# Mutational study of a nanobody against the archaeal UPF0201 protein DRN28_05690

The target was the archaeal UPF0201 protein DRN28_05690.

Target sequence: MKGRVEIRVPLYPTESEEKVREAVLRIFPDAELRCEGEMLLGEAEELDTFLDIIKRHRIRDSAREFLLRRKSSGEYIFELNKQVATVGVVNFVEEQQPLGSILVILRPESDEEFIKRLTPTFEESEGEE

Starting nanobody, numbered sequentially along the chain: QVQLQESGGGLVQAGGSLTLSCAVSGLVASLKGNGWFRQAPGKEREFVAAITWSGGSTYYTDSVKGRFTISRDNAKNTVFLQMNSLKPEDTAVYYCAASFFSFTGFLDRPSFYIYWGQGTQVTVSS

The predicted pose of the binder on its target:
Amino acid sequence: MKGRVEIRVPLYPTESEEKVREAVLRIFPDAELRCEGEMLLGEAEELDTFLDIIKRHRIRDSAREFLLRRKSSGEYIFELNKQVATVGVVNFVEEQQPLGSILVILRPESDEEFIKRLTPTFEESEGEE
Amino acid sequence: QVQLQESGGGLVQAGGSLTLSCAVSGLVASLKGNGWFRQAPGKEREFVAAITWSGGSTYYTDSVKGRFTISRDNAKNTVFLQMNSLKPEDTAVYYCAASFFSFTGFLDRPSFYIYWGQGTQVTVSS
Repeated sequence: MKGRVEIRVPLYPTESEEKVREAVLRIFPDAELRCEGEMLLGEAEELDTFLDIIKRHRIRDSAREFLLRRKSSGEYIFELNKQVATVGVVNFVEEQQPLGSILVILRPESDEEFIKRLTPTFEESEGEE
Repeated sequence: QVQLQESGGGLVQAGGSLTLSCAVSGLVASLKGNGWFRQAPGKEREFVAAITWSGGSTYYTDSVKGRFTISRDNAKNTVFLQMNSLKPEDTAVYYCAASFFSFTGFLDRPSFYIYWGQGTQVTVSS
């Protein structure tokens, strides 16, 4: 699945730039990242890894509800937990985190298909959170 | 989509005052903060002031502390920059910006802000 993804993540002086890059790439593997001052800026198009992590960790229902509250005109704006992203975990955050967050601006090519990917079937619904 | 429109710029004599306004529309419920930046001819865009949505905390670059005040009217979705004791060095295009980050450590970085206004000219004559 394709879309337009913009990524912004702070780089604190105590952090390894390479480790923060790897955290982003675990969720958006096609991200092209550049450092501007103390901020990593990125662009990506592939949504499959992001969506597959949400499915594998069985959080599609909560992710869908969280994202729908942050949608306007086919654009989603949300923050991901930077620390757990280092181990390939998608965790949506609403409050300040010690080392900031990964800010994501996401515009799916098909919003209908995007939401469909976040919607378990009846049989899949067991174990979803 | 957030749109920002600045107003209130103009020509003023040194020592004078201006109030800039920034009308914010679109996805305003998700905003976490607003900033003012300025760009003088031949210079890079620089941070002026920021305000957070939560708690209403304010931040200023050193050269404007005590002279400028940032504020916000939630009911009107409008951000203000009150500029007092203006100096010729304050001459610039002033830009309003919007941020969606829930933390405050990088408020003075242009890349912290997602949406920007088109700018309003402030000219301070000696």

All structures and effects reported here were predicted by a model, not measured, and real binding may differ.

## The CDR3 loop

The first variant changed binder phenylalanine 103 to asparagine, removing a CDR3 ring that lay against target Pro10, Gln96 and Gly100. It was predicted to bind better than the starting design and became the reference. Asn103 stayed against Gln96 and formed a hydrogen bond with target Tyr12, while binder Ser102 switched its hydrogen bond from the backbone of target Glu95 to that of Glu94. An amide probably suited these partly polar loops better than a hydrophobic ring.

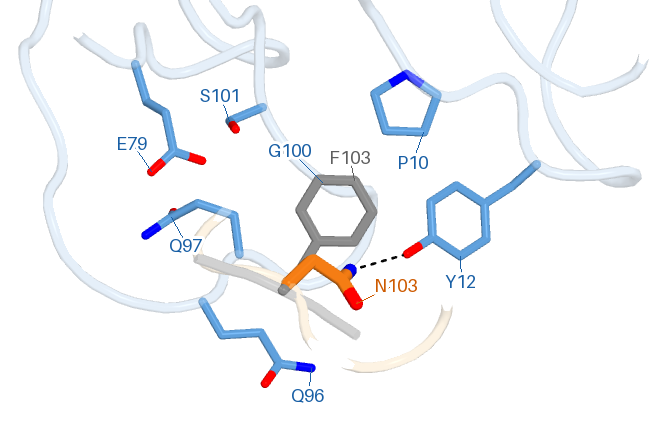
Phenylalanine 103 (gray) to asparagine (orange), with target residues including Pro10, Tyr12, Gln96 and Gly100 in blue. Throughout, dashed lines are the polar contacts of just the one model drawn; a bond that most other predictions lack is treated as absent in the text.

Further along CDR3, mutating phenylalanine 112 to leucine altered a residue that rested on target Met39. The modelled interface deteriorated. Leu112 still reached Met39, so the contacts did not explain the decline, although an aromatic ring may pair better with methionine sulfur.

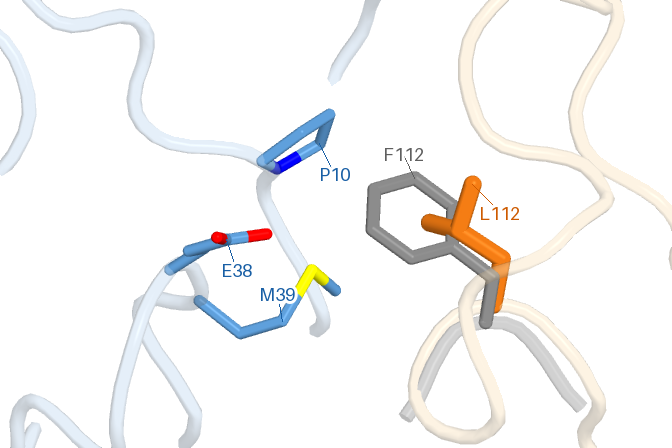
Phenylalanine 112 to leucine, beside target Pro10, Glu38 and Met39.

Binder Ser102 hydrogen-bonded to target Glu79 through both backbone and hydroxyl, bonded to the Glu94 backbone and touched Glu95. Changing serine 102 to tyrosine was predicted to diminish binding sharply. The ring spread over target Glu79 and Val93 through Gln96, but the side-chain hydrogen bond to Glu79 disappeared. Broader packing apparently could not replace a well-placed hydroxyl beside that carboxylate.

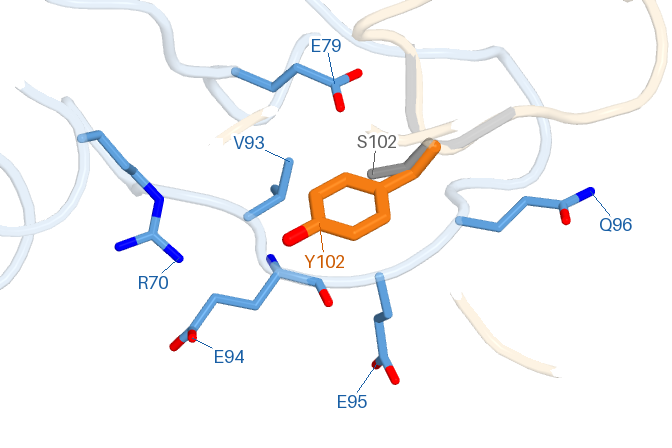
Serine 102 to tyrosine, with target Glu79 and Val93 through Gln96.

## Contacts along the target's strands

The next mutation, phenylalanine 101 to tryptophan, enlarged a CDR3 residue seated among target Arg8, Pro10, Met39 and Leu103. Predicted binding was essentially unchanged, and the reference was kept. Trp101 preserved those contacts, reached target Val9 and Glu79, and hydrogen-bonded to target Ser101. Losses elsewhere, including the bond from binder Ser102 to target Glu94, may have cancelled these gains.

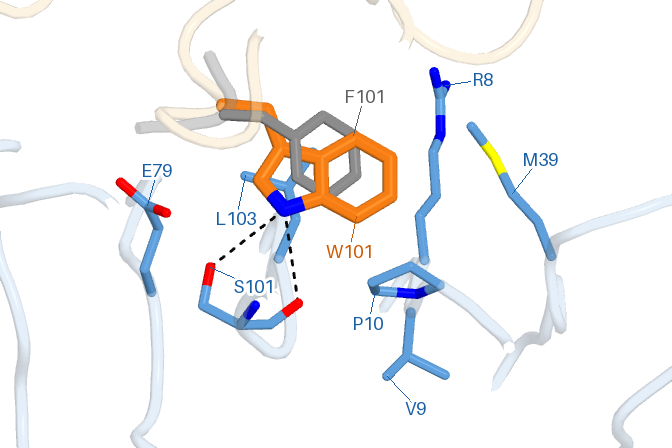
Phenylalanine 101 to tryptophan, among target Arg8, Pro10, Met39, Ser101 and Leu103.

Near the end of CDR3, Ile114 lay against target Arg8, Leu103 and Ile105. The variant taking isoleucine 114 to tyrosine underperformed badly in silico. It could not be placed reliably on the target, leaving its contacts unknown. A long ring with a polar tip may have fitted poorly against this largely aliphatic patch.

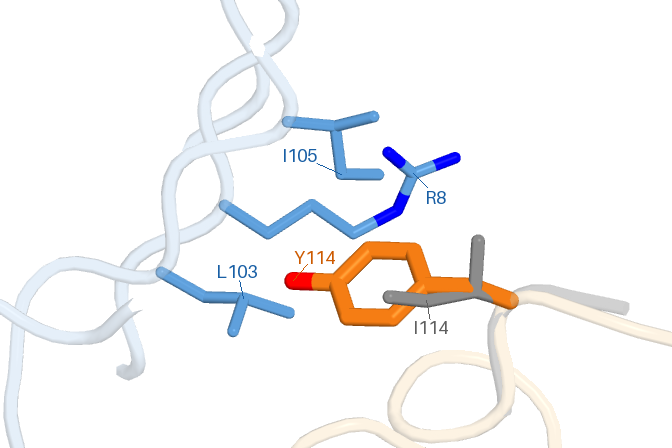
Isoleucine 114 to tyrosine, overlaid on the reference pose with target Arg8, Leu103 and Ile105.

Mutating serine 102 to arginine introduced a positive charge where the binder met target Glu79, Glu94 and Glu95. This variant was predicted to bind far worse, and its binding mode was uncertain. Although the charge complemented the acidic surroundings, arginine was probably too long to reproduce serine's close hydrogen bonding.

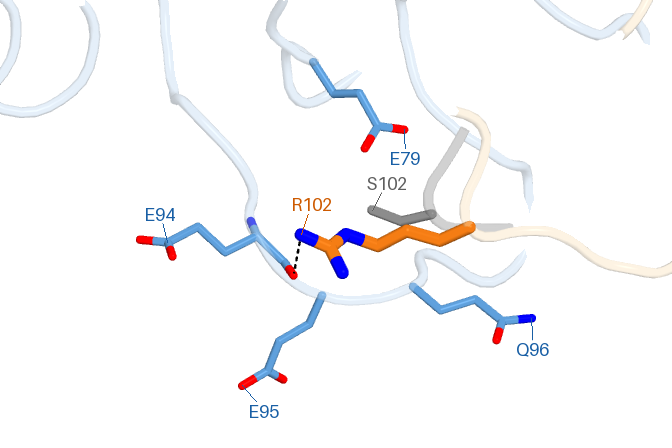
Serine 102 to arginine, near target Glu79, Glu94, Glu95 and Gln96.

## Beside the target's acidic loop

Binder Thr104, in CDR3, only grazed target Gln96. Converting threonine 104 to glycine was predicted to diminish binding. Gly104 made no persistent contact with the target, though binder Gln1 gained a backbone hydrogen bond with target Ser72. Since little direct contact was lost, the cost may have come from greater flexibility in CDR3.

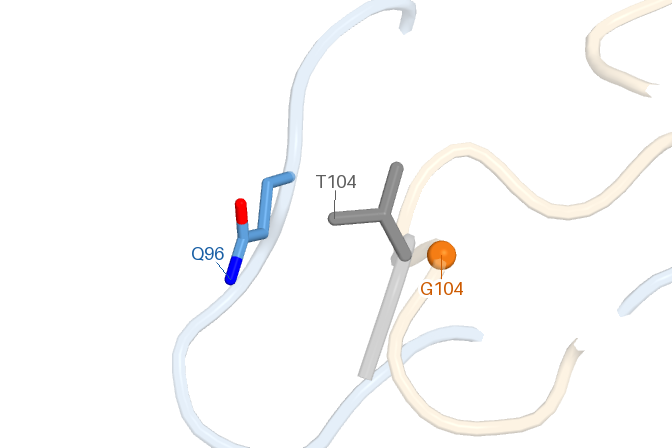
Threonine 104 to glycine, next to target Gln96.

Another variant changed serine 102 to glutamine, substituting a neutral amide for the hydroxyl that bonded to target Glu79 and the Glu94 backbone. The modelled interface deteriorated markedly. Gln102 kept the Glu94 bond and touched Glu79, but no longer hydrogen-bonded to the latter, even through its backbone. Polarity alone thus seemed insufficient without serine's short reach.

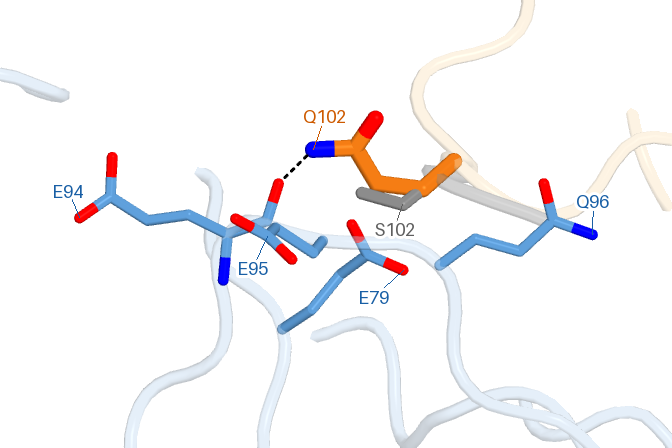
Serine 102 to glutamine, with target Glu79, Glu94, Glu95 and Gln96.

## The surfaces around target Ile77 and Pro10

In CDR3, Phe100 spanned the target's strand residues Ile77 and Leu103. With the mutation of phenylalanine 100 to isoleucine, the nanobody was predicted to bind much worse. Ile100 reached only Ile77, and neighbouring binder Phe101 lost contact with target Arg8. New contacts elsewhere did not compensate, suggesting that a shorter, branched side chain covered this surface less well.

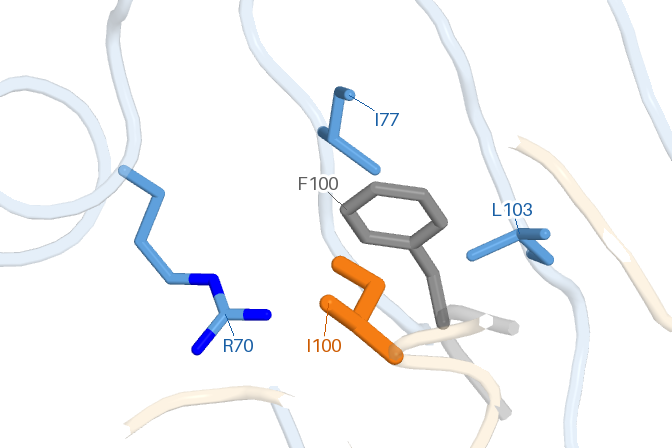
Phenylalanine 100 to isoleucine, beside target Arg70, Ile77 and Leu103.

Changing phenylalanine 100 to methionine offered Ile77 and Leu103 a flexible, unbranched partner in place of the ring. In silico, the variant greatly underperformed the reference. No dependable arrangement of the complex emerged, so any need for a rigid, flat side chain could only be inferred.

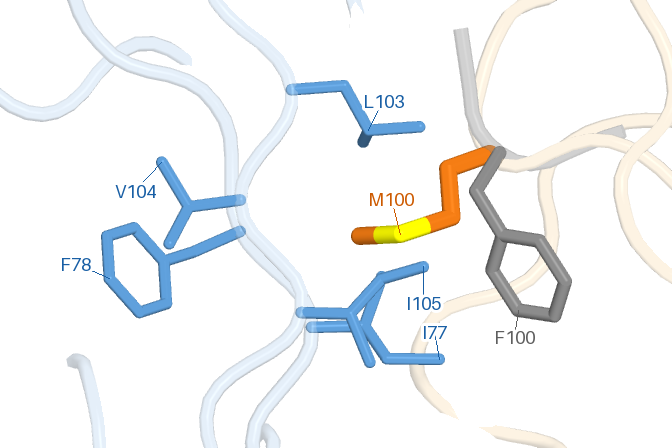
Phenylalanine 100 to methionine, superimposed on the reference pose near target Ile77, Leu103 and Ile105.

The CDR3 ring of Phe106 contacted target Pro10, Tyr12 and Glu38. Mutating phenylalanine 106 to histidine was predicted to diminish binding severely, and the model could not settle on a pose. The smaller, more polar imidazole was possibly a poorer partner for the proline and tyrosine rings.

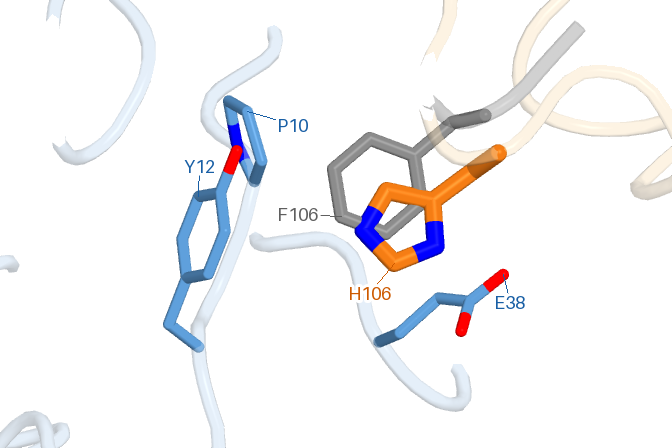
Phenylalanine 106 to histidine, overlaid on the reference pose with target Pro10, Tyr12 and Glu38.

The mutation of phenylalanine 100 to valine shortened the binder side chain lying across target Ile77 and Leu103. The variant was predicted to bind worse, though less drastically than with isoleucine or methionine. Val100 touched only Ile77, and binder Ile114 also lost contact with Leu103. Poorer coverage of the strands was a plausible cause, but the contacts did not show why valine cost less.

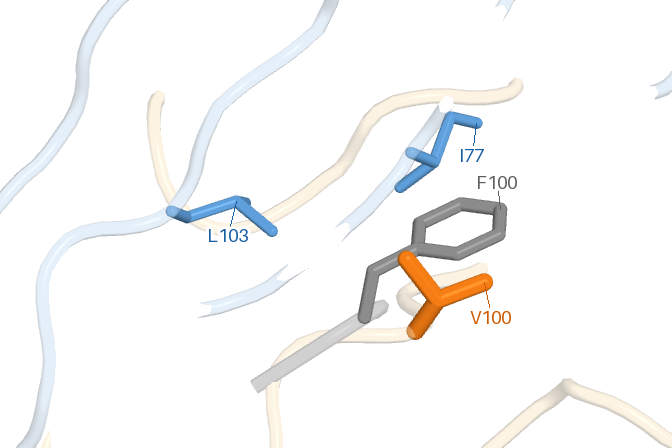
Phenylalanine 100 to valine, with target Ile77 and Leu103.

## The region of target Glu38 and the nearby strands

In the reference, CDR3 residue Ser111 made only glancing contact with target Arg8 and Met39. Changing serine 111 to tryptophan was predicted to boost binding, and this variant, which retained Asn103, became the reference. Trp111 lay against target Pro10, Glu38 and Met39, and its backbone hydrogen-bonded to Arg8. Binder Asn103 also gained a bond to the target Gln97 backbone. The indole probably covered underused surface, outweighing contacts lost by binder Phe101 and Phe112.

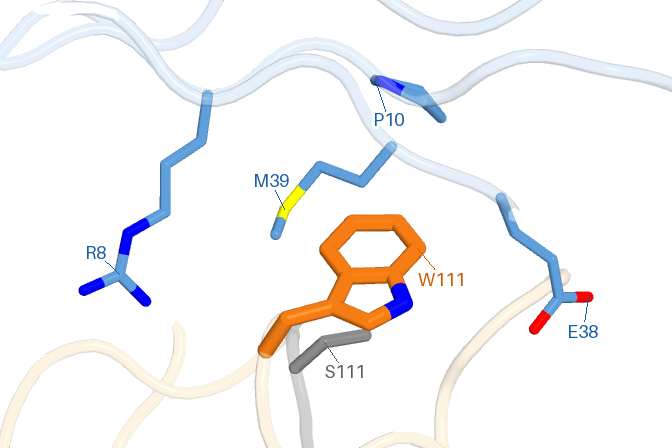
Serine 111 to tryptophan, among target Arg8, Pro10, Glu38 and Met39.

In this new reference, binder Phe100 rested on target Ile77 alone. Mutating phenylalanine 100 to asparagine gave a variant that underperformed in silico. Asn100 still touched Ile77, but binder Ser102 and Asn103 lost their bonds to the backbones of target Glu94 and Gln97, respectively. The ring may therefore have helped position the adjoining stretch of CDR3.

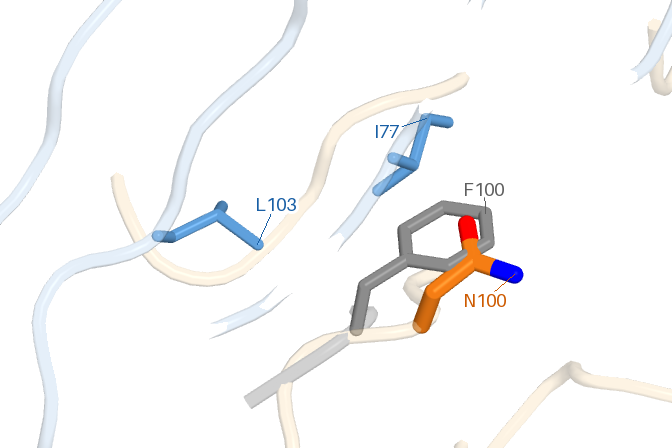
Phenylalanine 100 to asparagine, beside target Ile77 and Leu103.

Binder Arg109, also in CDR3, leaned on target Glu38 and formed a salt bridge with it. When the mutation of arginine 109 to asparagine was made, the modelled interface improved, and the variant became the reference. Asn109 scarcely reached Glu38. However, binder Phe100 regained target Leu103, Phe101 regained Pro10, and Trp111 exchanged Pro10 for Glu36. Salt bridges exposed to water often contribute little, and removing this one may have let the aromatic residues settle more favourably.

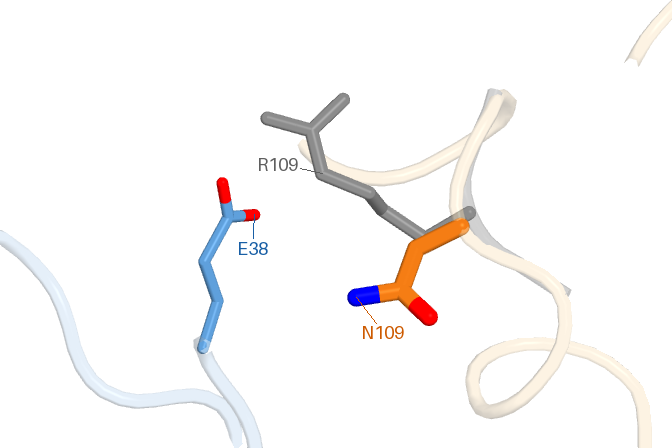
Arginine 109 to asparagine, next to target Glu38.

## The assembled interface

The best design combined phenylalanine 103 to asparagine, serine 111 to tryptophan and arginine 109 to asparagine. It was predicted to bind far better than the starting nanobody, with a confidently modelled interface.

Final sequence: QVQLQESGGGLVQAGGSLTLSCAVSGLVASLKGNGWFRQAPGKEREFVAAITWSGGSTYYTDSVKGRFTISRDNAKNTVFLQMNSLKPEDTAVYYCAASFFSNTGFLDNPWFYIYWGQGTQVTVSS

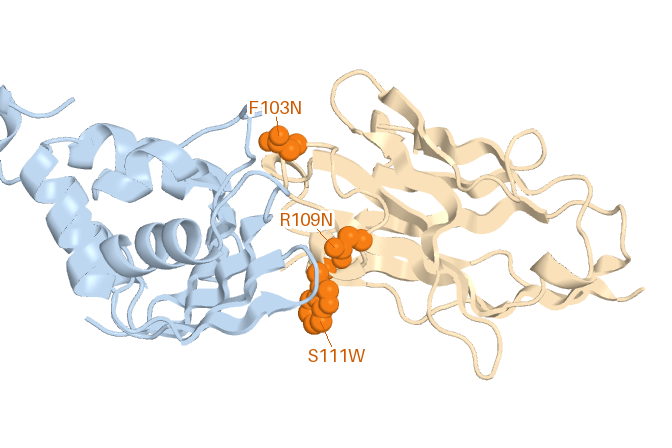
The final complex, with the target in pale blue, the binder in pale orange and the mutated side chains as orange spheres.

The predictions favoured an interface carried by CDR3, with hydrophobic side chains of specific shapes. These were binder Phe100 across target Ile77 and Leu103, Phe106 against Pro10 and Tyr12, Phe112 on Met39, and aliphatic Ile114 on Arg8, Leu103 and Ile105. Binder position 101 accepted either phenylalanine or tryptophan, while position 111 benefited from a large indole beside target Met39.

Among the binder's polar positions, the predictions favoured short side chains: serine at 102 to hydrogen-bond with target Glu79 and Glu94, asparagine at 103 to reach Tyr12, and asparagine over arginine at 109. They argued against enlarging Ser102, replacing the rings at 100 or 112 with non-aromatic residues, and introducing glycine at 104, histidine at 106 or tyrosine at 114. Neither additional contacts nor complementary charge alone ensured better predicted binding.